The target is cytochrome c6: ADIENGERIFTANCAACHAGGNNVIMPEKTLKKDALEANGMNAVSAITYQVTNGKNAMPAFGGRLSDSDIEDVANYVLSQSEQGWD

The starting minibinder is: SDYERGRQWRLRFLKQMRKILRQLLKHPKYKKFMKKSPKAAKAVKKFIKSIKEFDKKIKKYPNLTSDESWDLDAKYQMDMIDAHSVLDEIKAQ

All structures and effects on binding described here are computed predictions, and none has been tested by experiment.

Is W70L+D73I harmful or helpful to the starting binder, which is the first parent sequence?

Prediction: Very helpful, apparently. Binder W70, in helix 4, lies against target loop residues M26, N56 and A57. The smaller leucine keeps M26 and N56, while I73 reaches A57 from a position where aspartate has no steady contact. Less bulk at 70 and a nonpolar group at 73 may both suit this patch, but their shares cannot be separated. Both edits join the parent sequence.

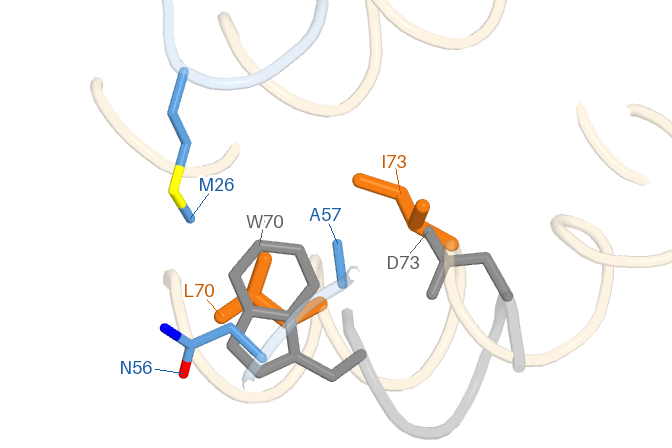
W70L+D73I is shown near target M26, N56 and A57, with old side chains in gray, new ones in orange and target residues in blue. Each close-up shows one of several predicted models, with close polar atoms joined by dashes; the text follows the consensus of the predictions, so the two can differ.

Does W9Y give the target a stronger partner than the parent sequence?

Prediction: Yes, a stronger partner is expected. In binder helix 1, either ring rests on target I25 and M26, but tyrosine also forms a hydrogen bond with target E28. The gain plausibly comes from adding a polar link while preserving the nonpolar packing. W9Y is carried forward.

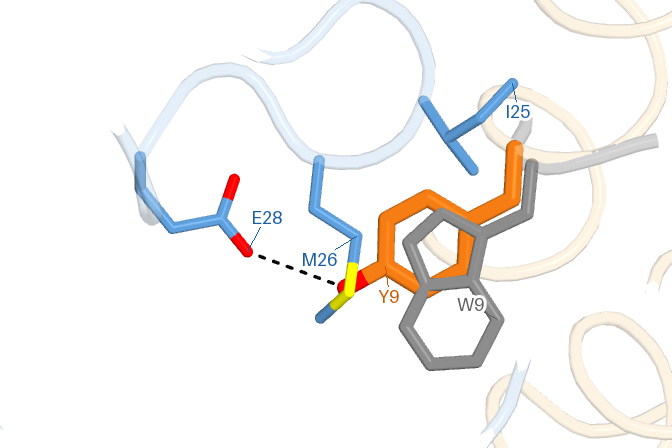
W9Y is shown with target I25, M26 and E28.

Is the R5P variant an improvement over the parent sequence for binding the target?

Prediction: No, it is modeled as on par. Neither residue at this helix 1 position touches the target steadily. Proline can disturb a helix, and binder Y9 loses its hydrogen bond to target E28, yet no clear cost follows, so that bond may not be tyrosine's whole advantage. R5 stays.

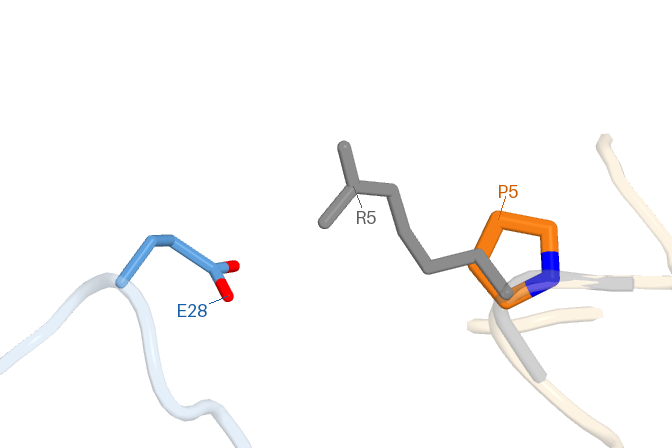
R5P is shown with target E28.

Is R12L harmful or helpful?

Prediction: Harmful, apparently. Binder R12, in helix 1, touches target P27 and donates a hydrogen bond to the backbone of target I25. Leucine keeps only the P27 contact, and binder Y9 also loses its contact with I25. A looser fit around this loop may explain the setback. The edit is dropped.

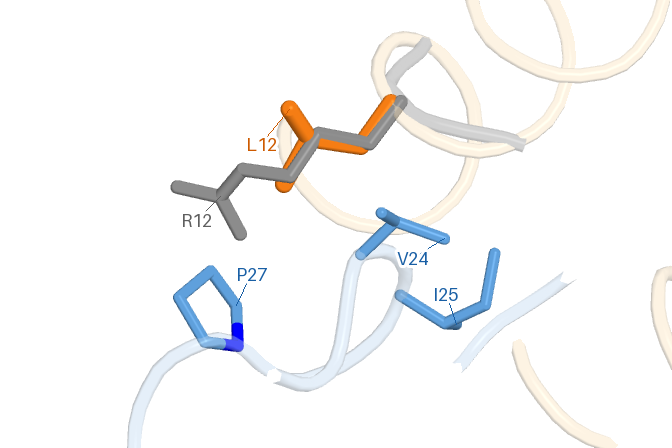
R12L is shown with target V24, I25 and P27.

Would L70Y make a stronger partner for the target than the parent sequence?

Prediction: No, a weaker one is expected. Tyrosine meets the same target residues as the parent's leucine, which here reaches M26, N56 and A57. Elsewhere, binder Y9 loses its hydrogen bond to target E28, while binder R12 and Q77 gain contacts. The contacts give no clear cause, though this patch may accommodate a compact aliphatic group more easily than a ring. L70 stays.

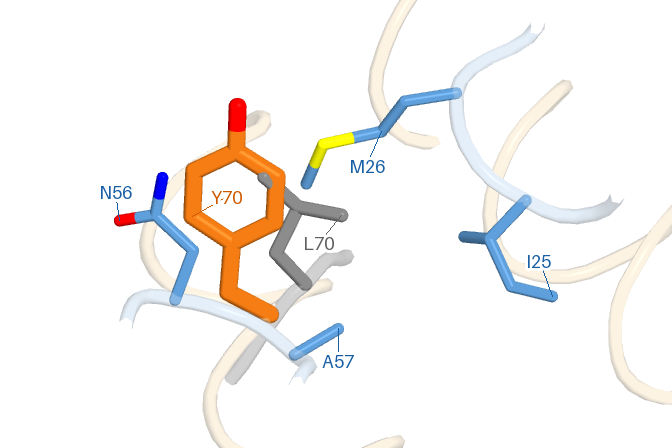
L70Y is shown with target I25, M26, N56 and A57.

Does the F13L variant improve on the parent sequence for binding the target?

Prediction: No, its computed binding is about the same. From binder helix 1, phenylalanine and leucine both lean on target I25, suggesting that this contact needs nonpolar surface but no aromatic ring. Extra contacts from binder R12 and Q77 bring no evident benefit. The parent sequence keeps F13.

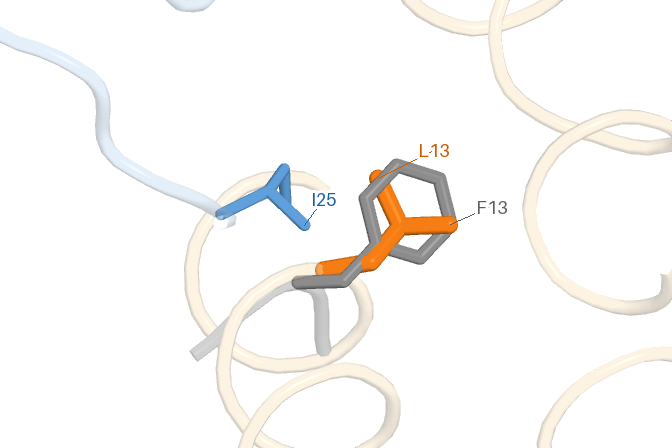
F13L is shown with target I25.

Does R12K harm or help the binder?

Prediction: It apparently harms it. Lysine preserves the positive charge and the contact with target P27, but misses the hydrogen bond to the backbone of target I25. Charge alone therefore seems insufficient. A long side chain here may be worth accommodating only if it also makes that bond. R12 stays.

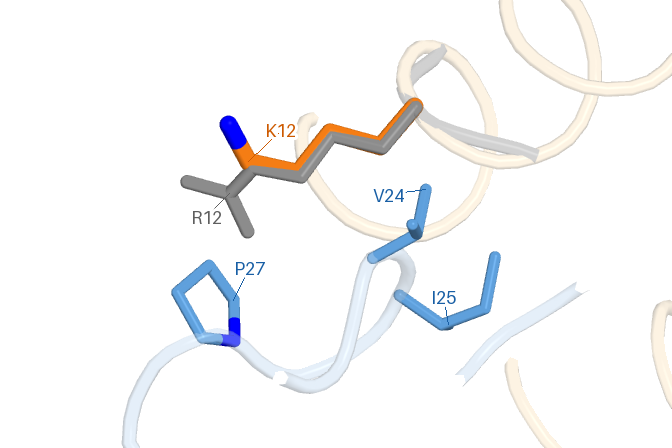
R12K is shown with target V24, I25 and P27.

Could F13W give the target a stronger partner than the parent sequence?

Prediction: No, a much weaker one is expected. Tryptophan still meets target I25 and also reaches target C17, while binder M80 settles against target A16. These added contacts do not explain the loss. Since phenylalanine and leucine are both tolerated, the double ring may simply be too bulky. The edit is set aside.

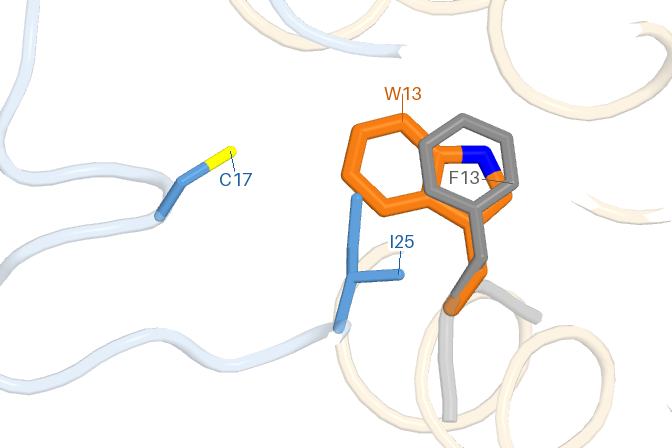
F13W is shown with target C17 and I25.

Is the I20H variant a better binder than the parent sequence?

Prediction: No, it is modeled as a step backward. Binder I20, in helix 1, only grazes target A16, whereas histidine forms a hydrogen bond to that residue's backbone. A polar group must shed water to make such a bond, and that cost may exceed the return here. I20 stays.

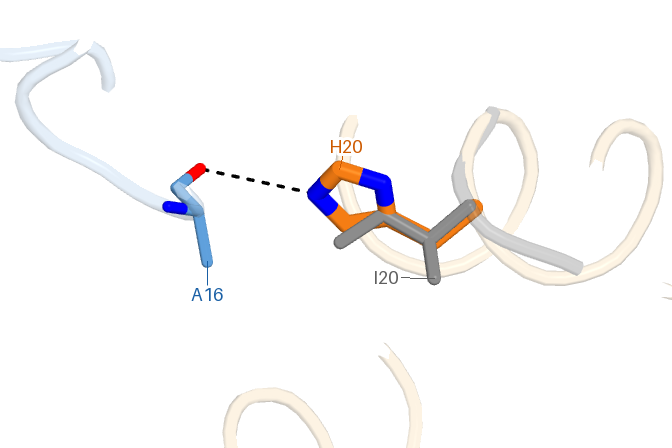
I20H is shown with target A16.

Is Q77V harmful or helpful?

Prediction: Helpful, apparently, and by a wide margin. In binder helix 4, both residues sit against target P59. Glutamine bonds to the backbone of target A57 in the starting design and several other variants, but not in the parent sequence. Valine probably benefits by replacing an unsatisfied amide with nonpolar surface beside the proline ring. Binder R12 also gains contact with target V24. Q77V is carried forward.

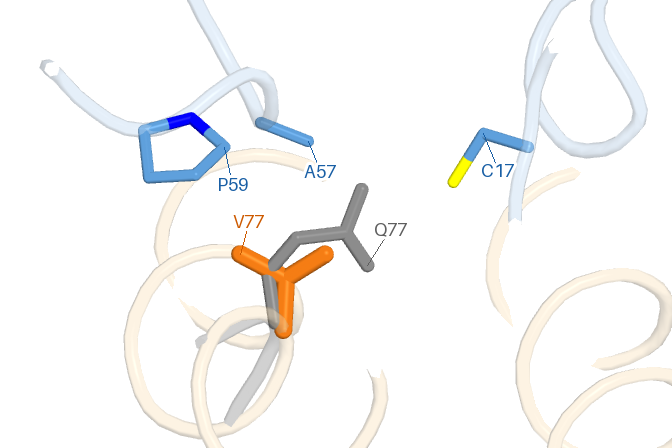
Q77V is shown with target C17, A57 and P59.

Does S85N+D88P offer the target a stronger partner than the parent sequence?

Prediction: No, a weaker one is expected. Late in binder helix 4, S85 skims target A12, and D88 skims target T11 and A12. Asparagine makes fuller contact with A12 and bonds to its backbone, but proline has no steady contact. Proline may also distort the helix, although neither edit is tested alone. Neither is kept.

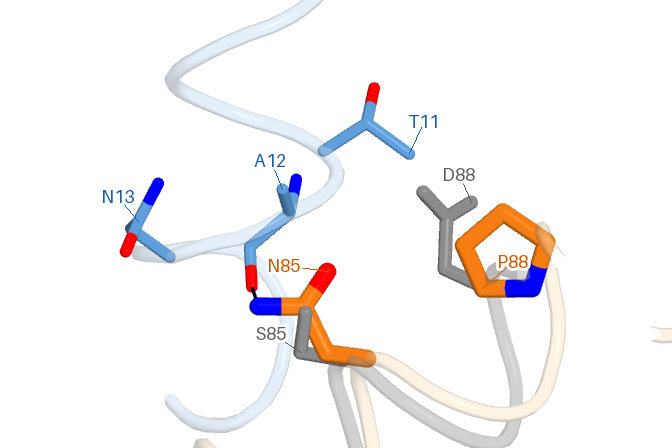
S85N+D88P is shown with target T11, A12 and N13.

Is the M78A+M80W variant an improvement over the parent sequence?

Prediction: No, it is a large step backward in modeled binding. Binder M78, in helix 4, lies across target P59 and R64, whereas alanine hardly reaches R64. Binder M80 only brushes target A16 and C17, while tryptophan presses on both and on target V24. Binder Q16 also loses its bond to target A16, and binder H84 leaves target A15. A gap at 78, crowding at 80, or both could be responsible. The pair is dropped.

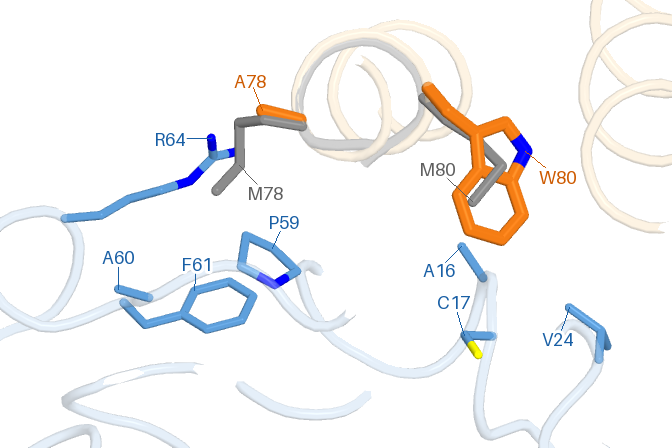
M78A+M80W is shown with target A16, C17, V24, P59, A60, F61 and R64.

Is R12G harmful or helpful?

Prediction: Neither, apparently. Glycine gives up arginine's backbone hydrogen bond and its packing against target V24, I25 and P27, leaving only a faint touch on V24. Binder Y9 shifts its packing from target I25 to P27 and E28, which may compensate in a way not seen with leucine or lysine. Arginine's bond thus seems dispensable, at least in this parent sequence. With no gain, R12 stays.

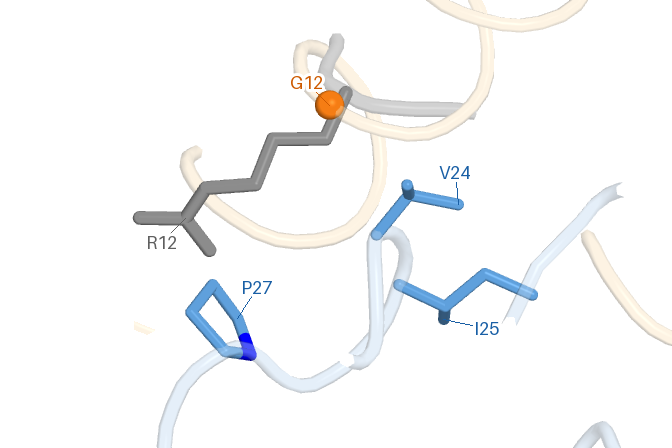
R12G is shown with target V24, I25 and P27.

Would Q16Y+V77E give the target a stronger partner than the parent sequence?

Prediction: No, a far weaker one is expected. In binder helix 1, tyrosine retains glutamine's contact with target V24 and its bond to the target A16 backbone, and adds packing against A16. Glutamate keeps valine's contact with target P59 and adds A57, while binder H84 loses target A15. Burying a charge at 77 and adding bulk at 16 are both plausible costs, and this variant cannot distinguish them. Neither edit is kept.

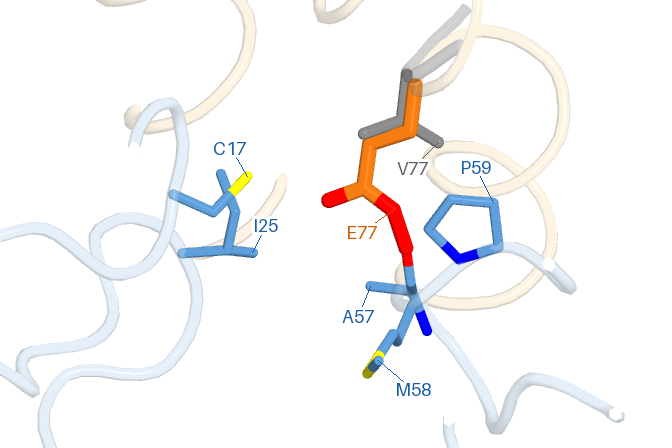
V77E is shown with target C17, I25, A57, M58 and P59.

Does the D88V variant improve on the parent sequence for binding the target?

Prediction: Yes, modeled binding improves. Aspartate makes only glancing contact with target T11 and A12, whereas valine nestles against T11 on a target helix. Threonine's methyl group offers nonpolar surface, which probably suits a small hydrocarbon better than a carboxylate. D88V joins the parent sequence.

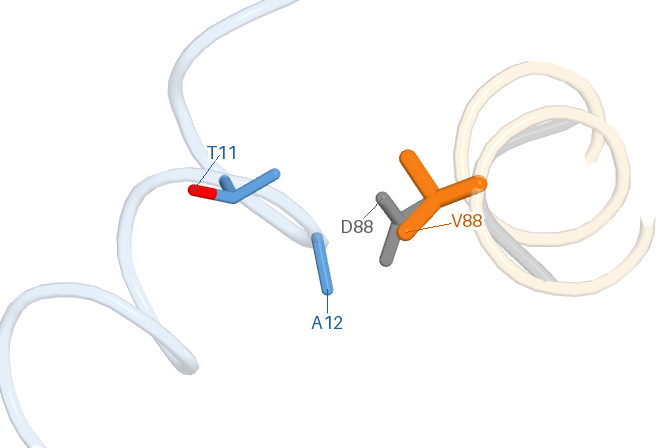
D88V is shown with target T11 and A12.

Does V77M harm or help the binder?

Prediction: Neither, apparently. Methionine keeps the contact with target P59 and extends to target C17 and A57, but binder I73 loses touch with target I25. Nonpolar character seems to matter more at 77 than extra reach. V77 stays.

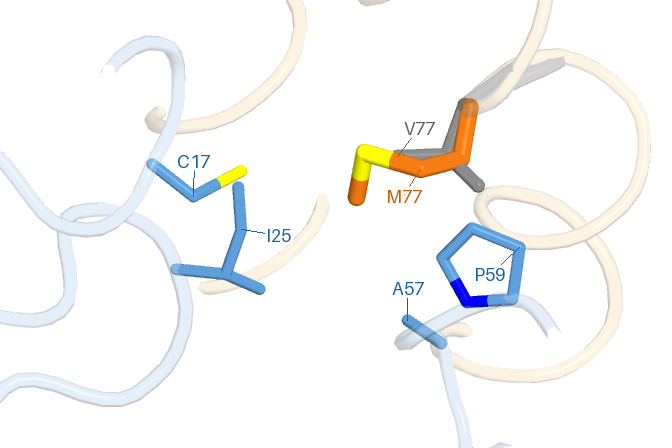
V77M is shown with target C17, I25, A57 and P59.

Could R12F+M78Y make a stronger partner for the target than the parent sequence?

Prediction: No, a weaker one is expected. Phenylalanine still touches target I25 and P27, but lacks arginine's V24 contact and backbone hydrogen bond. Tyrosine keeps target P59 and R64 and bonds to the target A60 backbone, yet loses the contact methionine makes with target F61 in this parent. Either ring may fit less well than the flexible chain it replaces. Both edits are dropped.

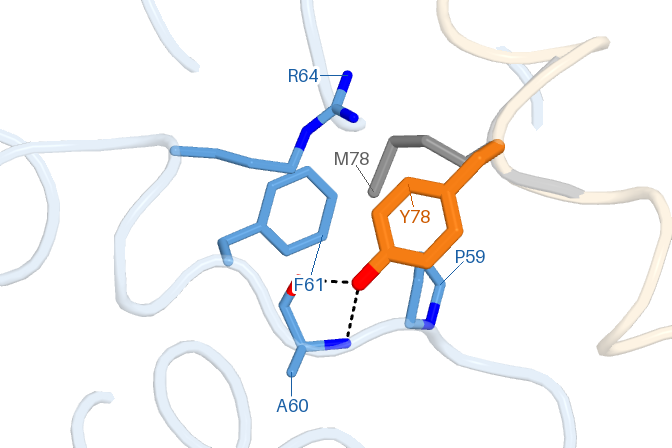
M78Y is shown with target P59, A60, F61 and R64.

Is the Q16W variant an improvement over the parent sequence for binding the target?

Prediction: No, computed binding falls sharply. Like glutamine, tryptophan touches target V24 and bonds to the target A16 backbone. However, binder R12, one helical turn away, loses both its packing and its hydrogen bond with target I25. Because R12G tolerates those losses, they are probably a sign of wider crowding by the ring rather than the whole cause. Q16 stays.

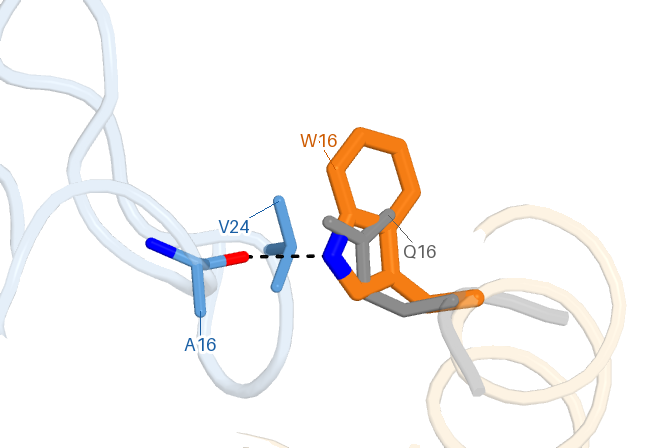
Q16W is shown with target A16 and V24.

The best design in the series carries W9Y+W70L+D73I+Q77V+D88V. It is predicted to bind far better than the start, and its interface is modeled with confidence.

Its sequence is: SDYERGRQYRLRFLKQMRKILRQLLKHPKYKKFMKKSPKAAKAVKKFIKSIKEFDKKIKKYPNLTSDESLDLIAKYVMDMIDAHSVLVEIKAQ

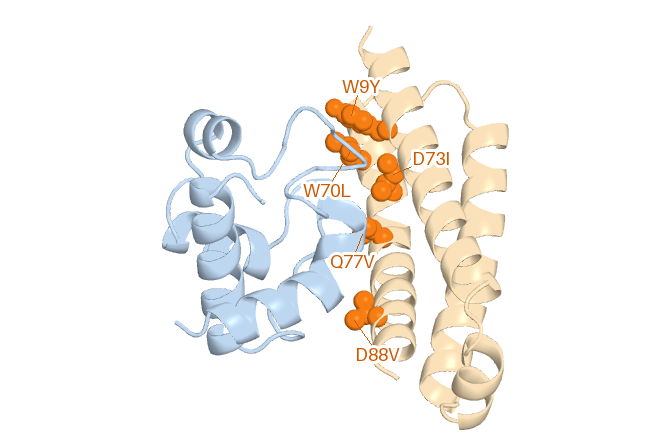
The final complex is shown with the target in pale blue, the binder in pale orange and the side chains that differ from the start as orange spheres.

For cytochrome c6, the predictions favor moderately sized nonpolar side chains along binder helix 4: L70 and I73 around target I25, M26, N56 and A57, valine or methionine at 77 against target P59, M78 across target P59, F61 and R64, and V88 on target T11. Binder I81 and H84 add packing, and binder D82 forms a salt bridge with target R64, though no variant tests these three.

On binder helix 1, the predictions favor tyrosine at 9 beside target I25, M26 and E28, phenylalanine or leucine at 13 against target I25, and glutamine at 16 for the target A16 backbone. At binder position 12, arginine fares better than leucine or lysine, although glycine is tolerated.

They disfavor tryptophan at binder positions 13 and 16, histidine at 20, tyrosine at 70 and glutamine at 77. Glutamate at 77, alanine or tyrosine at 78, tryptophan at 80 and proline at 88 are suspect too, but appear only in paired edits. Overall, a side chain of fitting size and polarity is favored over one that merely adds contacts.